# Editing an antibody Fv against ribonuclease P protein component 4

The target is ribonuclease P protein component 4 from Saccharolobus islandicus: MRIKNKIKKRIIELIELAYITARKGDLELAREYIKLAEMYSRKGRIKIPLKYKRMFCRKCYTPLITGVTERRRIRSKILIRTCLICNWQRRYVLSRNKGSNKEN

The starting Fv is: VH: QVQLVQSGAEVKKPGASVKVSCKASGYTFTLSFMHWVRQAPGQGLEWMGRISPEVGKAKYAPRLQDRVTMTRDTSTSTVYMELSSLRSEDTAVYYCAREEYTFDPGKEDKLYWGQGTTVTVSS VL: DVVMTQSPLSLPVTLGQPASISCKSSQSLLRSDGITYLNWFQQRPGQSPRRLIYKASNRDSGVPDRFSGSGSGTDFTLKISRVEAEDVGVYYCMQDVQLPYTFGQGTRLEIK

Co-folded model of the target and the binder:
């Protein structure tokens, strides 16, 4: 349990660093941080909290920064996020129950 | 508290290479970039490049990219800067600097500096 | 490359008087995230550089409040409200808006 908490903290920190790195214009390195976080997640069998999972493109691993690397549209109750780097789209239903905790 | 300790002074001839080390101590779990900045005698500061110790990937100033290589050793918490094909104008103090990131709004990344390594290139 | 130009390059100041250093960039240091990536560094004689100001106007930890940064876009100023003897050294502006990161030429502050 203590070891898994340290690995989970590491995964989260890598994703957050990837976001900062992308904001500074180094998308290549930002993707490497995301790939490393996913490797730790797989090897440690530790789920990435949904908040952080939604911070990057699943196809190209680019951190998603609204107006910079992604575009957001809302149609009815569906949020559509488009990665501006690879054009991959993610769709998910906007929750009526704000603050639903899917993170550990 | 992070301390950055650099390797000792070096005297080199033109055409040689130099490899300067920068070891971080007192550090365990903070994500960072390690930067290299040099300063020729009586001159200003020049950014040479940076490396991510976590990934081992570097970006270099274009003016130096053909001669500079930055590497790291995660087991010793050490980064290295190697400059090849040395010229007299490479005579400088070489600093490493550690940029530690935070994710909190309103907080800024911390920046620590090594003590500097004097490299003298003379015939 | 972003060119950073400082003035003056030499700044003799009487103790207790204000000092002002200008820095101009060849292009805007404002990124699309709304942040201005301009830093000020101090280098005392014989020492490593020390960051004073980040994001144009925020003082770094442990920096006395007599130091202040201002400006936007391409024009920036570092001010020292009351110069003290320990402020002797060279001051650099630096941009980290894009690679390669670049410094101004430096401003030597001296007590006259």
């Amino acid at each position: 349990m203590r070891i898994k908490n340290k690995i989970k903290k590491r995964i989260i920190e890598l994703i957050e660093l990837a976001y900062i790195t992308a904001r500074k214009g180094d998308l290549e390195l930002a993707r490497e941080y995301i790939k490393l976080a996913e490797m730790y997640s797989r090897k440690g069998r530790i789920k990435i909290p949904l908040k952080y999972k939604r911070m990057f493109c699943r196809k190209c691993y680019t951190p998603l920064i609204t107006g910079v690397t992604e575009r957001r549209r809302i149609r009815s109750k569906i949020l559509i996020r488009t990665c501006l780097i690879c054009n991959w789209q993610r769709r998910y239903v906007l929750s009526r129950n704000k603050g639903s905790n899917k993170e550990n | 508290q992070v301390q950055l300790v650099q390797s000792g002074a070096e005297v080199k001839k033109p055409g040689a290479s130099v490899k300067v080390s920068c070891k971080a101590s007192g550090y365990t779990f903070t994500l960072s970039f390690m930067h290299w900045v040099r300063q020729a005698p009586g001159q200003g500061l020049e950014w040479m490049g940076r490396i991510s110790p976590e990934v081992g990937k570097a970006k270099y100033a274009p003016r130096l990219q053909d001669r500079v290589t930055m590497t790291r050793d995660t087991s010793t918490s050490t980064v290295y800067m190697e400059l090849s094909s040395l010229r007299s104008e490479d005579t400088a103090v070489y600093y490493c600097a550690r940029e530690e990131y935070t994710f909190d709004p309103g907080k800024e990344d911390k920046l620590y500096w090594g003590q500097g390594t004097t490299v003298t290139v003379s015939s | 490359d972003v060119v950073m130009t400082q003035s003056p390059l030499s700044l003799p100041v009487t103790l207790g008087q204000p000092a002002s250093i200008s820095c101009k960039s060849s292009q805007s240091l404002l990124r699309s995230d709304g942040i201005t990536y301009l830093n000020w560094f101090q280098q005392r004689p014989g020492q490593s550089p020390r960051r004073l100001i980040y994001k144009a106007s925020n003082r770094d930890s442990g920096v006395p409040d007599r130091f202040s940064g201002s400006g936007s876009g391409t024009d920036f100023t570092l001010k020292i409200s009351r110069v003290e003897a320990e402020d002797v050294g060279v001051y650099y502006c630096m941009q980290d808006v894009q690679l390669p990161y670049t410094f101004g030429q430096g401003t030597r502050l001296e007590i006259k």

The site is largely helical. Target Leu14, Leu17, Ile20, Leu29 and Tyr33 offer nonpolar surface among charged Arg10, Glu13, Glu16, Arg23, Lys24 and Asp26. Numbering runs sequentially along each chain, following no antibody scheme.

All structures and binding changes here are computed, not measured. Each mutant is built from and compared with the baseline, the best design so far.

## 1. Heavy-chain F29N/E99Q, light-chain Y101K

Heavy-chain Phe29 grazes target Glu13. Heavy-chain Glu99 forms a salt bridge with target Lys24, which light-chain Tyr101 brushes. Relative to the baseline, the edits seem to favor complex formation in the model, and all carry forward.

Heavy-chain Asn29 makes a backbone hydrogen bond to target Arg10, while the other new residues lack lasting contacts. Light-chain Asp96 takes over the Lys24 salt bridge and may be the better partner.

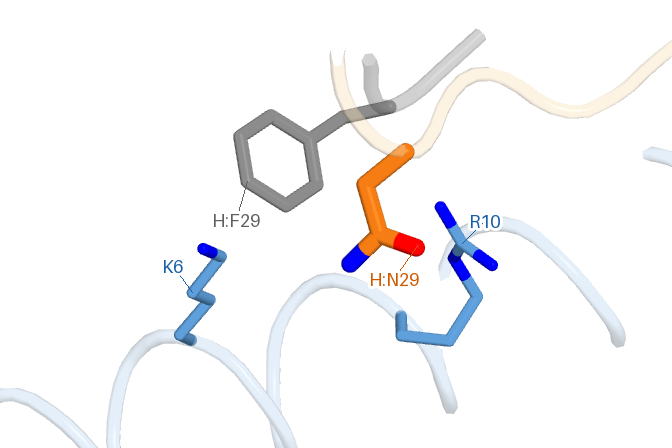
Heavy-chain F29N near target Lys6 and Arg10, with the old side chain gray, the new one orange and target residues blue. In every panel, a dashed line is a polar contact in that particular model; the discussion ignores those that don't recur across predictions.

## 2. Light-chain D33Y/K101Y

Light-chain Asp33 pairs with target Arg23, while light-chain Lys101 has no stable partner. What this pair does, basically, is boost predicted binding, and it becomes the baseline.

Light-chain Tyr33 lies against Arg23 and hydrogen-bonds to its backbone, and the restored light-chain Tyr101 grazes target Lys24. An aromatic ring plausibly suits arginine's long side chain, though neither edit is isolated.

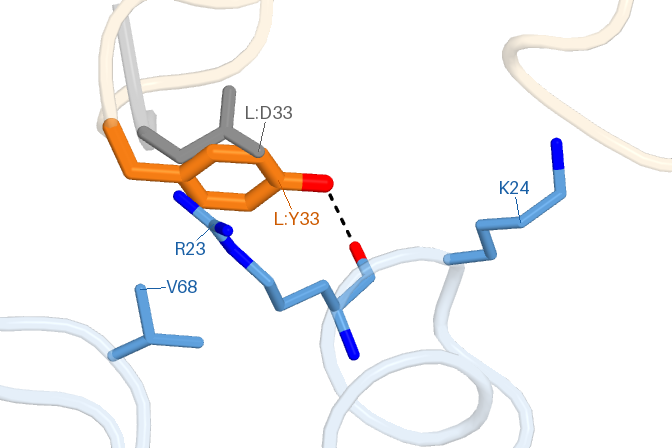
Light-chain D33Y with target Arg23, Lys24 and Val68, the old binder overlaid on the new pose.

## 3. Light-chain R31Q

Light-chain Arg31 hydrogen-bonds to the backbone of target Lys24. The computed effect of R31Q on binding is probably detrimental, so the baseline stands.

Glutamine keeps no regular contact, perhaps because it is too short to reach that backbone.

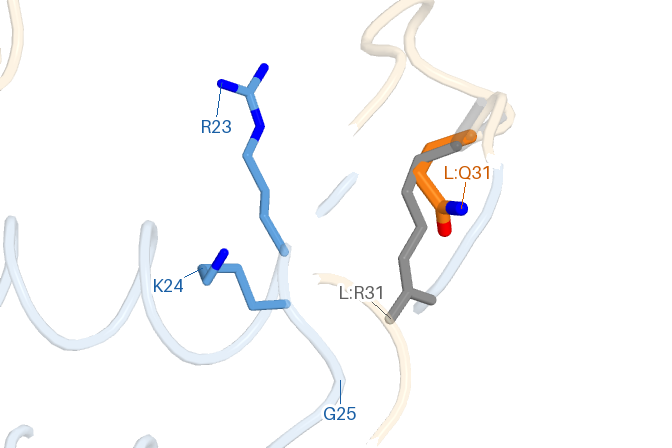
Light-chain R31Q with target Arg23, Lys24 and Gly25.

## 4. Heavy-chain Q99E

Heavy-chain Gln99 has no lasting target contact. Restoring glutamate is predicted to disfavor complex formation, so glutamine stays.

The glutamate only skims target Lys24, and light-chain Asp96 loses its backbone hydrogen bond there. The two acids may compete for one lysine, which suggests that E99Q helps mutant 1.

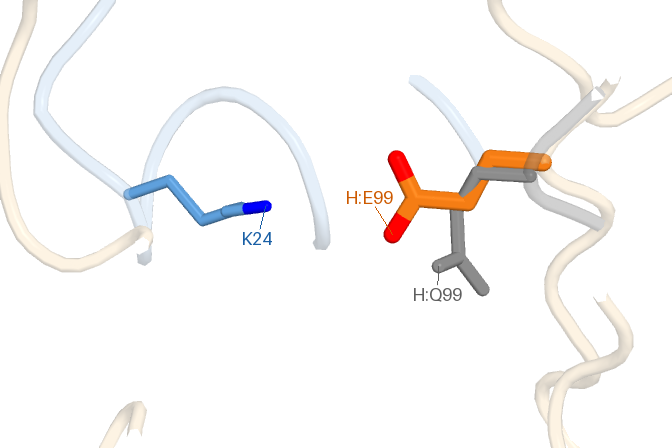
Heavy-chain Q99E with target Lys24.

## 5. Heavy-chain N29F

In this baseline, heavy-chain Asn29 has no consistent partner. What N29F does is leave modelled binding about as it was, and it is not kept.

Phenylalanine finds no partner either, which may explain the indifference.

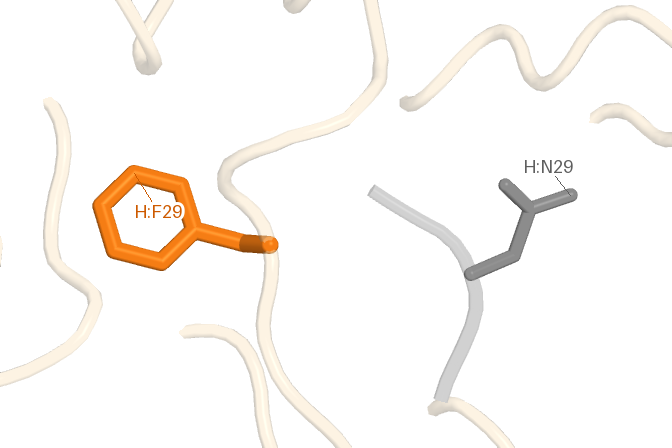
Heavy-chain N29F, old binder overlaid, with no target residue near enough to draw.

## 6. Heavy-chain L31N

Heavy-chain Leu31 rests against target Glu13, Glu16 and Leu17. The predicted effect of L31N on binding is neutral, and leucine stays.

Asparagine still meets Glu13 and Leu17 and adds a hydrogen bond to target Arg10, possibly offsetting lost nonpolar contact.

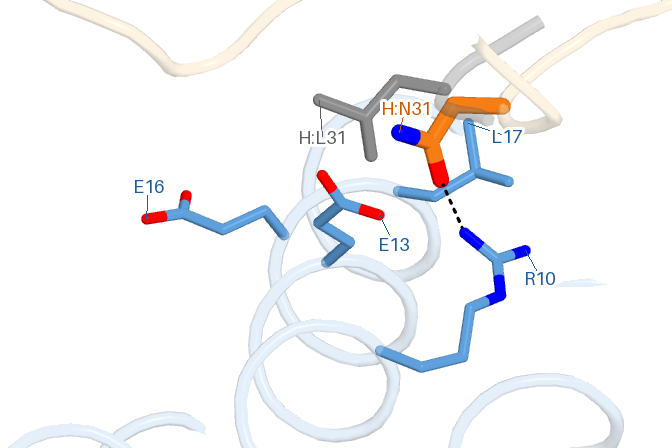
Heavy-chain L31N with target Arg10, Glu13, Glu16 and Leu17.

## 7. Heavy-chain T30R

Heavy-chain Thr30 hydrogen-bonds to target Glu13. Relative to the baseline, T30R is predicted to favor complex formation, and it carries forward.

The arginine itself merely grazes target Arg10. However, heavy-chain Asn29 regains its backbone bond to Arg10, and heavy-chain Leu31 trades target Glu16 for Arg10 and Leu14. The benefit may come from reseating the loop.

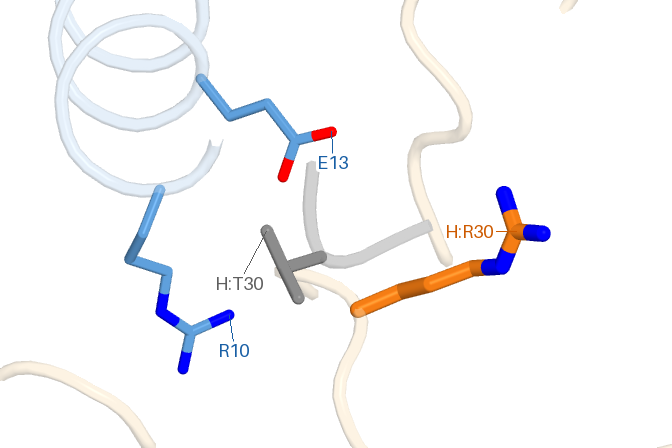
Heavy-chain T30R with target Arg10 and Glu13.

## 8. Heavy-chain L31I/F103L

Heavy-chain Leu31 touches target Arg10, Glu13, Leu14 and Leu17, while heavy-chain Phe103 covers target Glu13, Glu16, Leu17 and Ile20. What the edits do is sharply reduce predicted binding, so both are dropped.

The isoleucine keeps the same partners, but heavy-chain Leu103 shifts toward target Ile12, leaving Leu17 and Ile20. Losing that nonpolar contact may be costly, though either edit could contribute.

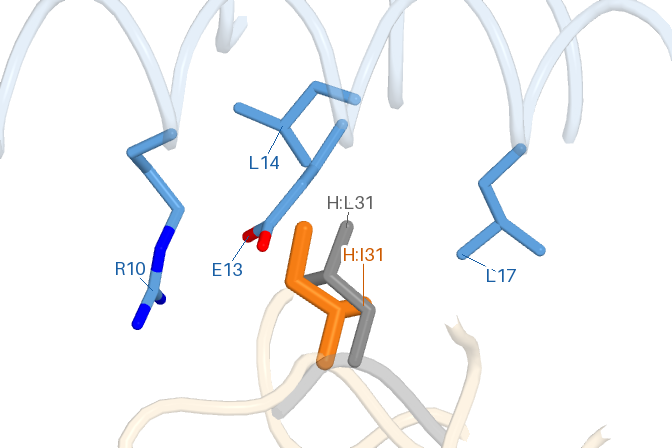
Heavy-chain L31I with target Arg10, Glu13, Leu14 and Leu17.

## 9. Light-chain Y33D/D96Y

Light-chain Tyr33 holds target Arg23, and light-chain Asp96 holds target Lys24 by a salt bridge and a backbone hydrogen bond. The modelled effect on binding is detrimental, and the baseline stands.

The new aspartate hardly reaches Arg23, and the new tyrosine has no regular partner. Loosening both basic residues probably explains the loss.

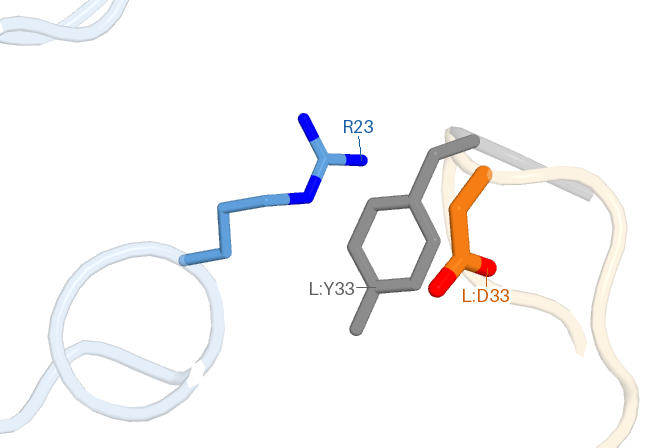
Light-chain Y33D with target Arg23, old binder overlaid.

## 10. Heavy-chain F103I, light-chain R31M/Y33K

Heavy-chain Phe103 lies along the target helix from Glu13 to Ile20. Light-chain Arg31 and Tyr33 bond to the target backbone at Lys24 and Arg23, respectively. The edits seem to leave modelled complex formation unaffected and are not kept.

The isoleucine moves to target Lys9, Ile12 and Glu13, the methionine covers target Ile20 and Arg23, and the lysine pairs with target Glu16. These contacts may compensate for those surrendered.

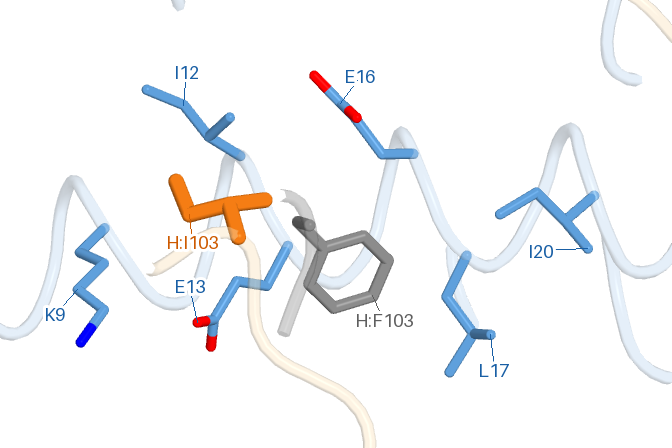
Heavy-chain F103I with target Lys9, Ile12, Glu13, Glu16, Leu17 and Ile20.

## 11. Heavy-chain N29F/Q99E/G106N

Heavy-chain Asn29 has its backbone bond to target Arg10, while heavy-chain Gln99 and Gly106 lack lasting contacts. What the trio does is greatly reduce expected binding, and it is discarded.

The glutamate pairs with target Lys24, but the other new residues find no partner, and heavy-chain Leu31 leaves target Arg10, Leu14 and Leu17. Heavy-chain Arg30 also presses against Arg10, so lost packing and repulsion may outweigh the salt bridge.

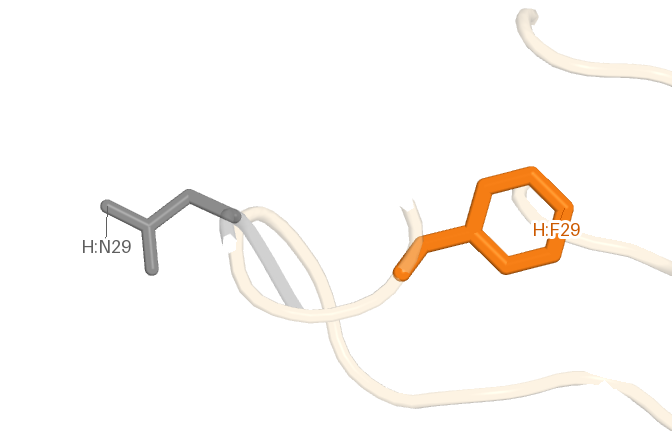
Heavy-chain N29F, old binder overlaid, with no target residue within drawing range.

## 12. Heavy-chain L31I/F103I

Heavy-chain Leu31 and Phe103 together cover the target helix from Arg10 to Ile20. The predicted effect of replacing them is detrimental to binding, so both stay.

Heavy-chain Ile31 keeps leucine's partners, while heavy-chain Ile103 meets target Glu16, Tyr19, Ile20 and Met55 but leaves Glu13 and Leu17. Branching near the backbone may fit poorly here, although mutant 10 tolerates F103I in different company.

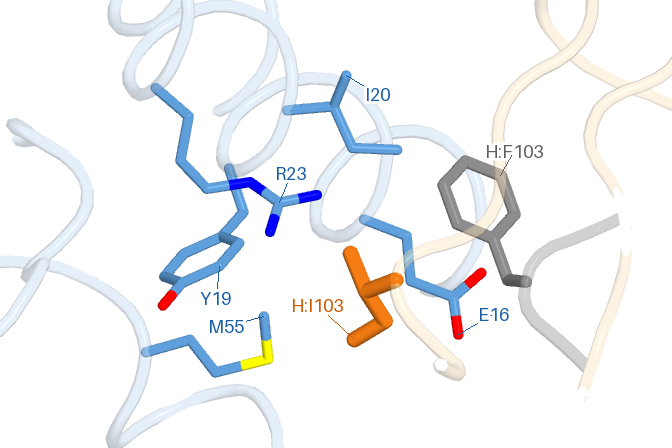
Heavy-chain F103I with target Glu16, Tyr19, Ile20, Arg23 and Met55, old binder overlaid.

## 13. Light-chain D96M

Light-chain Asp96 grips target Lys24 through charge and hydrogen bonding. Relative to the baseline, D96M is predicted to strongly disfavor complex formation and is dropped.

The model cannot place this mutant reliably, so its contacts are unknown. Methionine cannot form the salt bridge, and this lone edit suggests that the aspartate is an anchor.

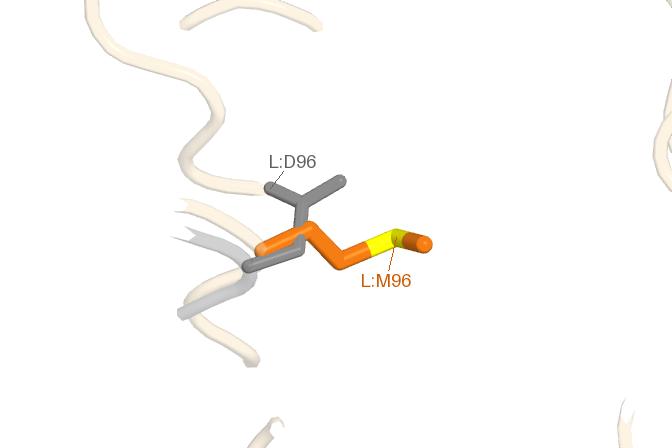
Light-chain D96M, old binder overlaid, with no target residue close enough to show.

## 14. Heavy-chain S32L, light-chain I35K

Heavy-chain Ser32 brushes target Tyr33, and light-chain Ile35 brushes target Arg23. What the edits do is cut computed binding steeply, and neither is kept.

The leucine makes only glancing contacts, while the lysine lies against positively charged Arg23. Heavy-chain Arg30 also crowds target Arg10, which heavy-chain Asn29 and Leu31 release. Repulsion and a displaced loop are both plausible causes.

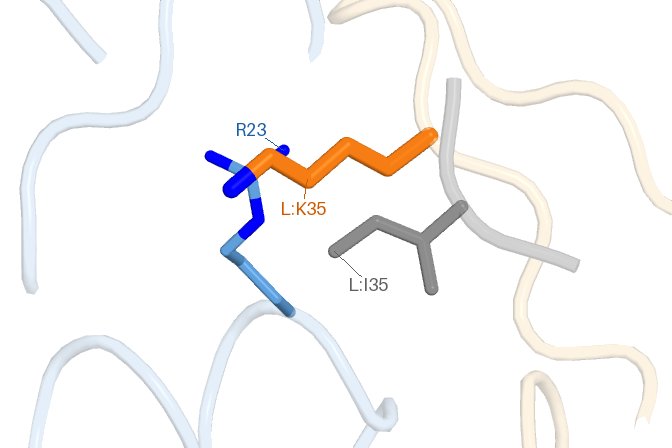
Light-chain I35K with target Arg23.

## 15. Heavy-chain F33Q/S52L, light-chain Y33Q

Heavy-chain Phe33 and Ser52 touch target Leu29, and the serine hydrogen-bonds to target Tyr33. Light-chain Tyr33 holds target Arg23. The predicted effect on binding is severely detrimental, so the baseline stands.

Heavy-chain Gln33 scarcely reaches Leu29. Heavy-chain Leu52 meets target Leu29 and Glu32, and light-chain Gln33 meets Arg23, but neither keeps its predecessor's hydrogen bond. Any of these losses could matter.

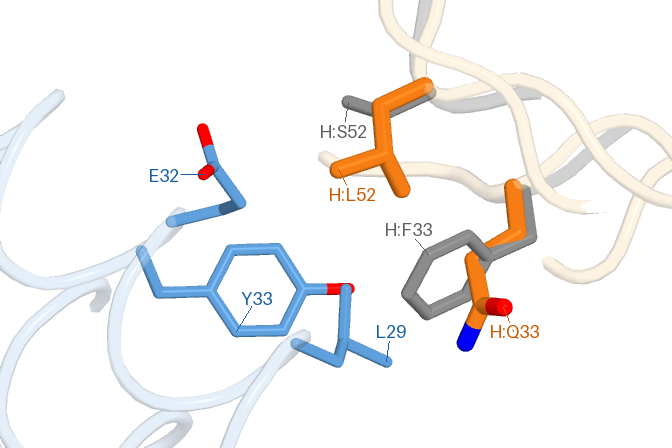
Heavy-chain F33Q/S52L with target Leu29, Glu32 and Tyr33, old binder overlaid.

## 16. Heavy-chain L31E/V55Y

Heavy-chain Leu31 sits on target Arg10, Glu13, Leu14 and Leu17, and heavy-chain Val55 on target Leu29, Glu32 and Tyr33. The edits seem to strongly disfavor modelled complex formation and are discarded.

No dependable arrangement emerges, so contacts cannot explain the result. The glutamate might repel Glu13, or the tyrosine might be too large.

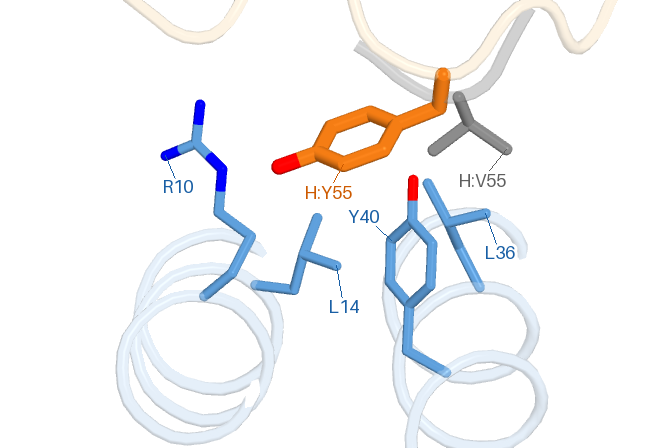
Heavy-chain V55Y with target Arg10, Leu14, Leu36 and Tyr40, old binder overlaid.

## 17. Heavy-chain L31Y/V55F/K57Y

Heavy-chain Leu31 and Val55 cover the patches around target Leu14 and Leu29, and heavy-chain Lys57 touches target Glu32. What these aromatics do is drastically reduce predicted binding, and none is kept.

The placement is again uncertain. Crowding by the rings is plausible, but no contacts confirm it.

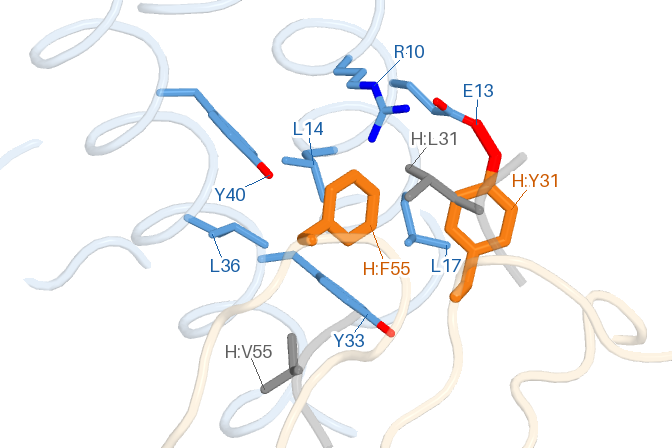
Heavy-chain L31Y/V55F with target Arg10, Glu13, Leu14, Leu17, Tyr33, Leu36 and Tyr40.

## What this target wants

The best design is mutant 7, which carries heavy-chain F29N/T30R/E99Q and light-chain D33Y and is predicted to bind far better than the start.

Its sequence is: VH: QVQLVQSGAEVKKPGASVKVSCKASGYTNRLSFMHWVRQAPGQGLEWMGRISPEVGKAKYAPRLQDRVTMTRDTSTSTVYMELSSLRSEDTAVYYCARQEYTFDPGKEDKLYWGQGTTVTVSS VL: DVVMTQSPLSLPVTLGQPASISCKSSQSLLRSYGITYLNWFQQRPGQSPRRLIYKASNRDSGVPDRFSGSGSGTDFTLKISRVEAEDVGVYYCMQDVQLPYTFGQGTRLEIK

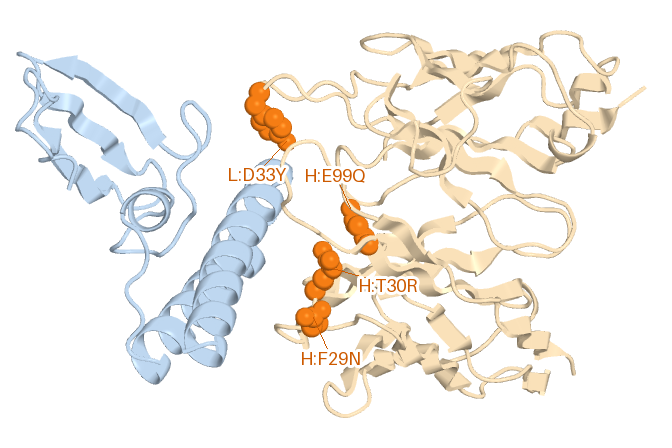
The final complex, with the target pale blue, the binder pale orange and side chains that differ from the start as orange spheres.

The predictions favor a single acid at target Lys24: light-chain Asp96, with neutral glutamine at heavy-chain 99. Light-chain Arg31, Tyr37 and Tyr101 also engage that lysine, while light-chain Tyr33 offers target Arg23 both a ring and a hydrogen bond.

Along the target helix from Arg10 to Ile20, they favor nonpolar heavy-chain Leu31 and aromatic heavy-chain Tyr101 and Phe103, although asparagine is tolerated in place of the leucine. Heavy-chain Arg30 seems to help indirectly. Around target Leu29 and Tyr33, the favored design keeps nonpolar heavy-chain Phe33 and Val55 and small, hydrogen-bonding heavy-chain Ser52. Heavy-chain Arg50 and Glu54 supply opposite charges to target Asp26 and Arg10.

The predictions argue most directly against removing light-chain Asp96 or restoring heavy-chain Glu99. Combined edits also caution against aromatics at heavy-chain 31 and 55, an acid at heavy-chain 31, replacing heavy-chain Leu31 and Phe103 together, and a positive charge at light-chain 35, beside target Arg23.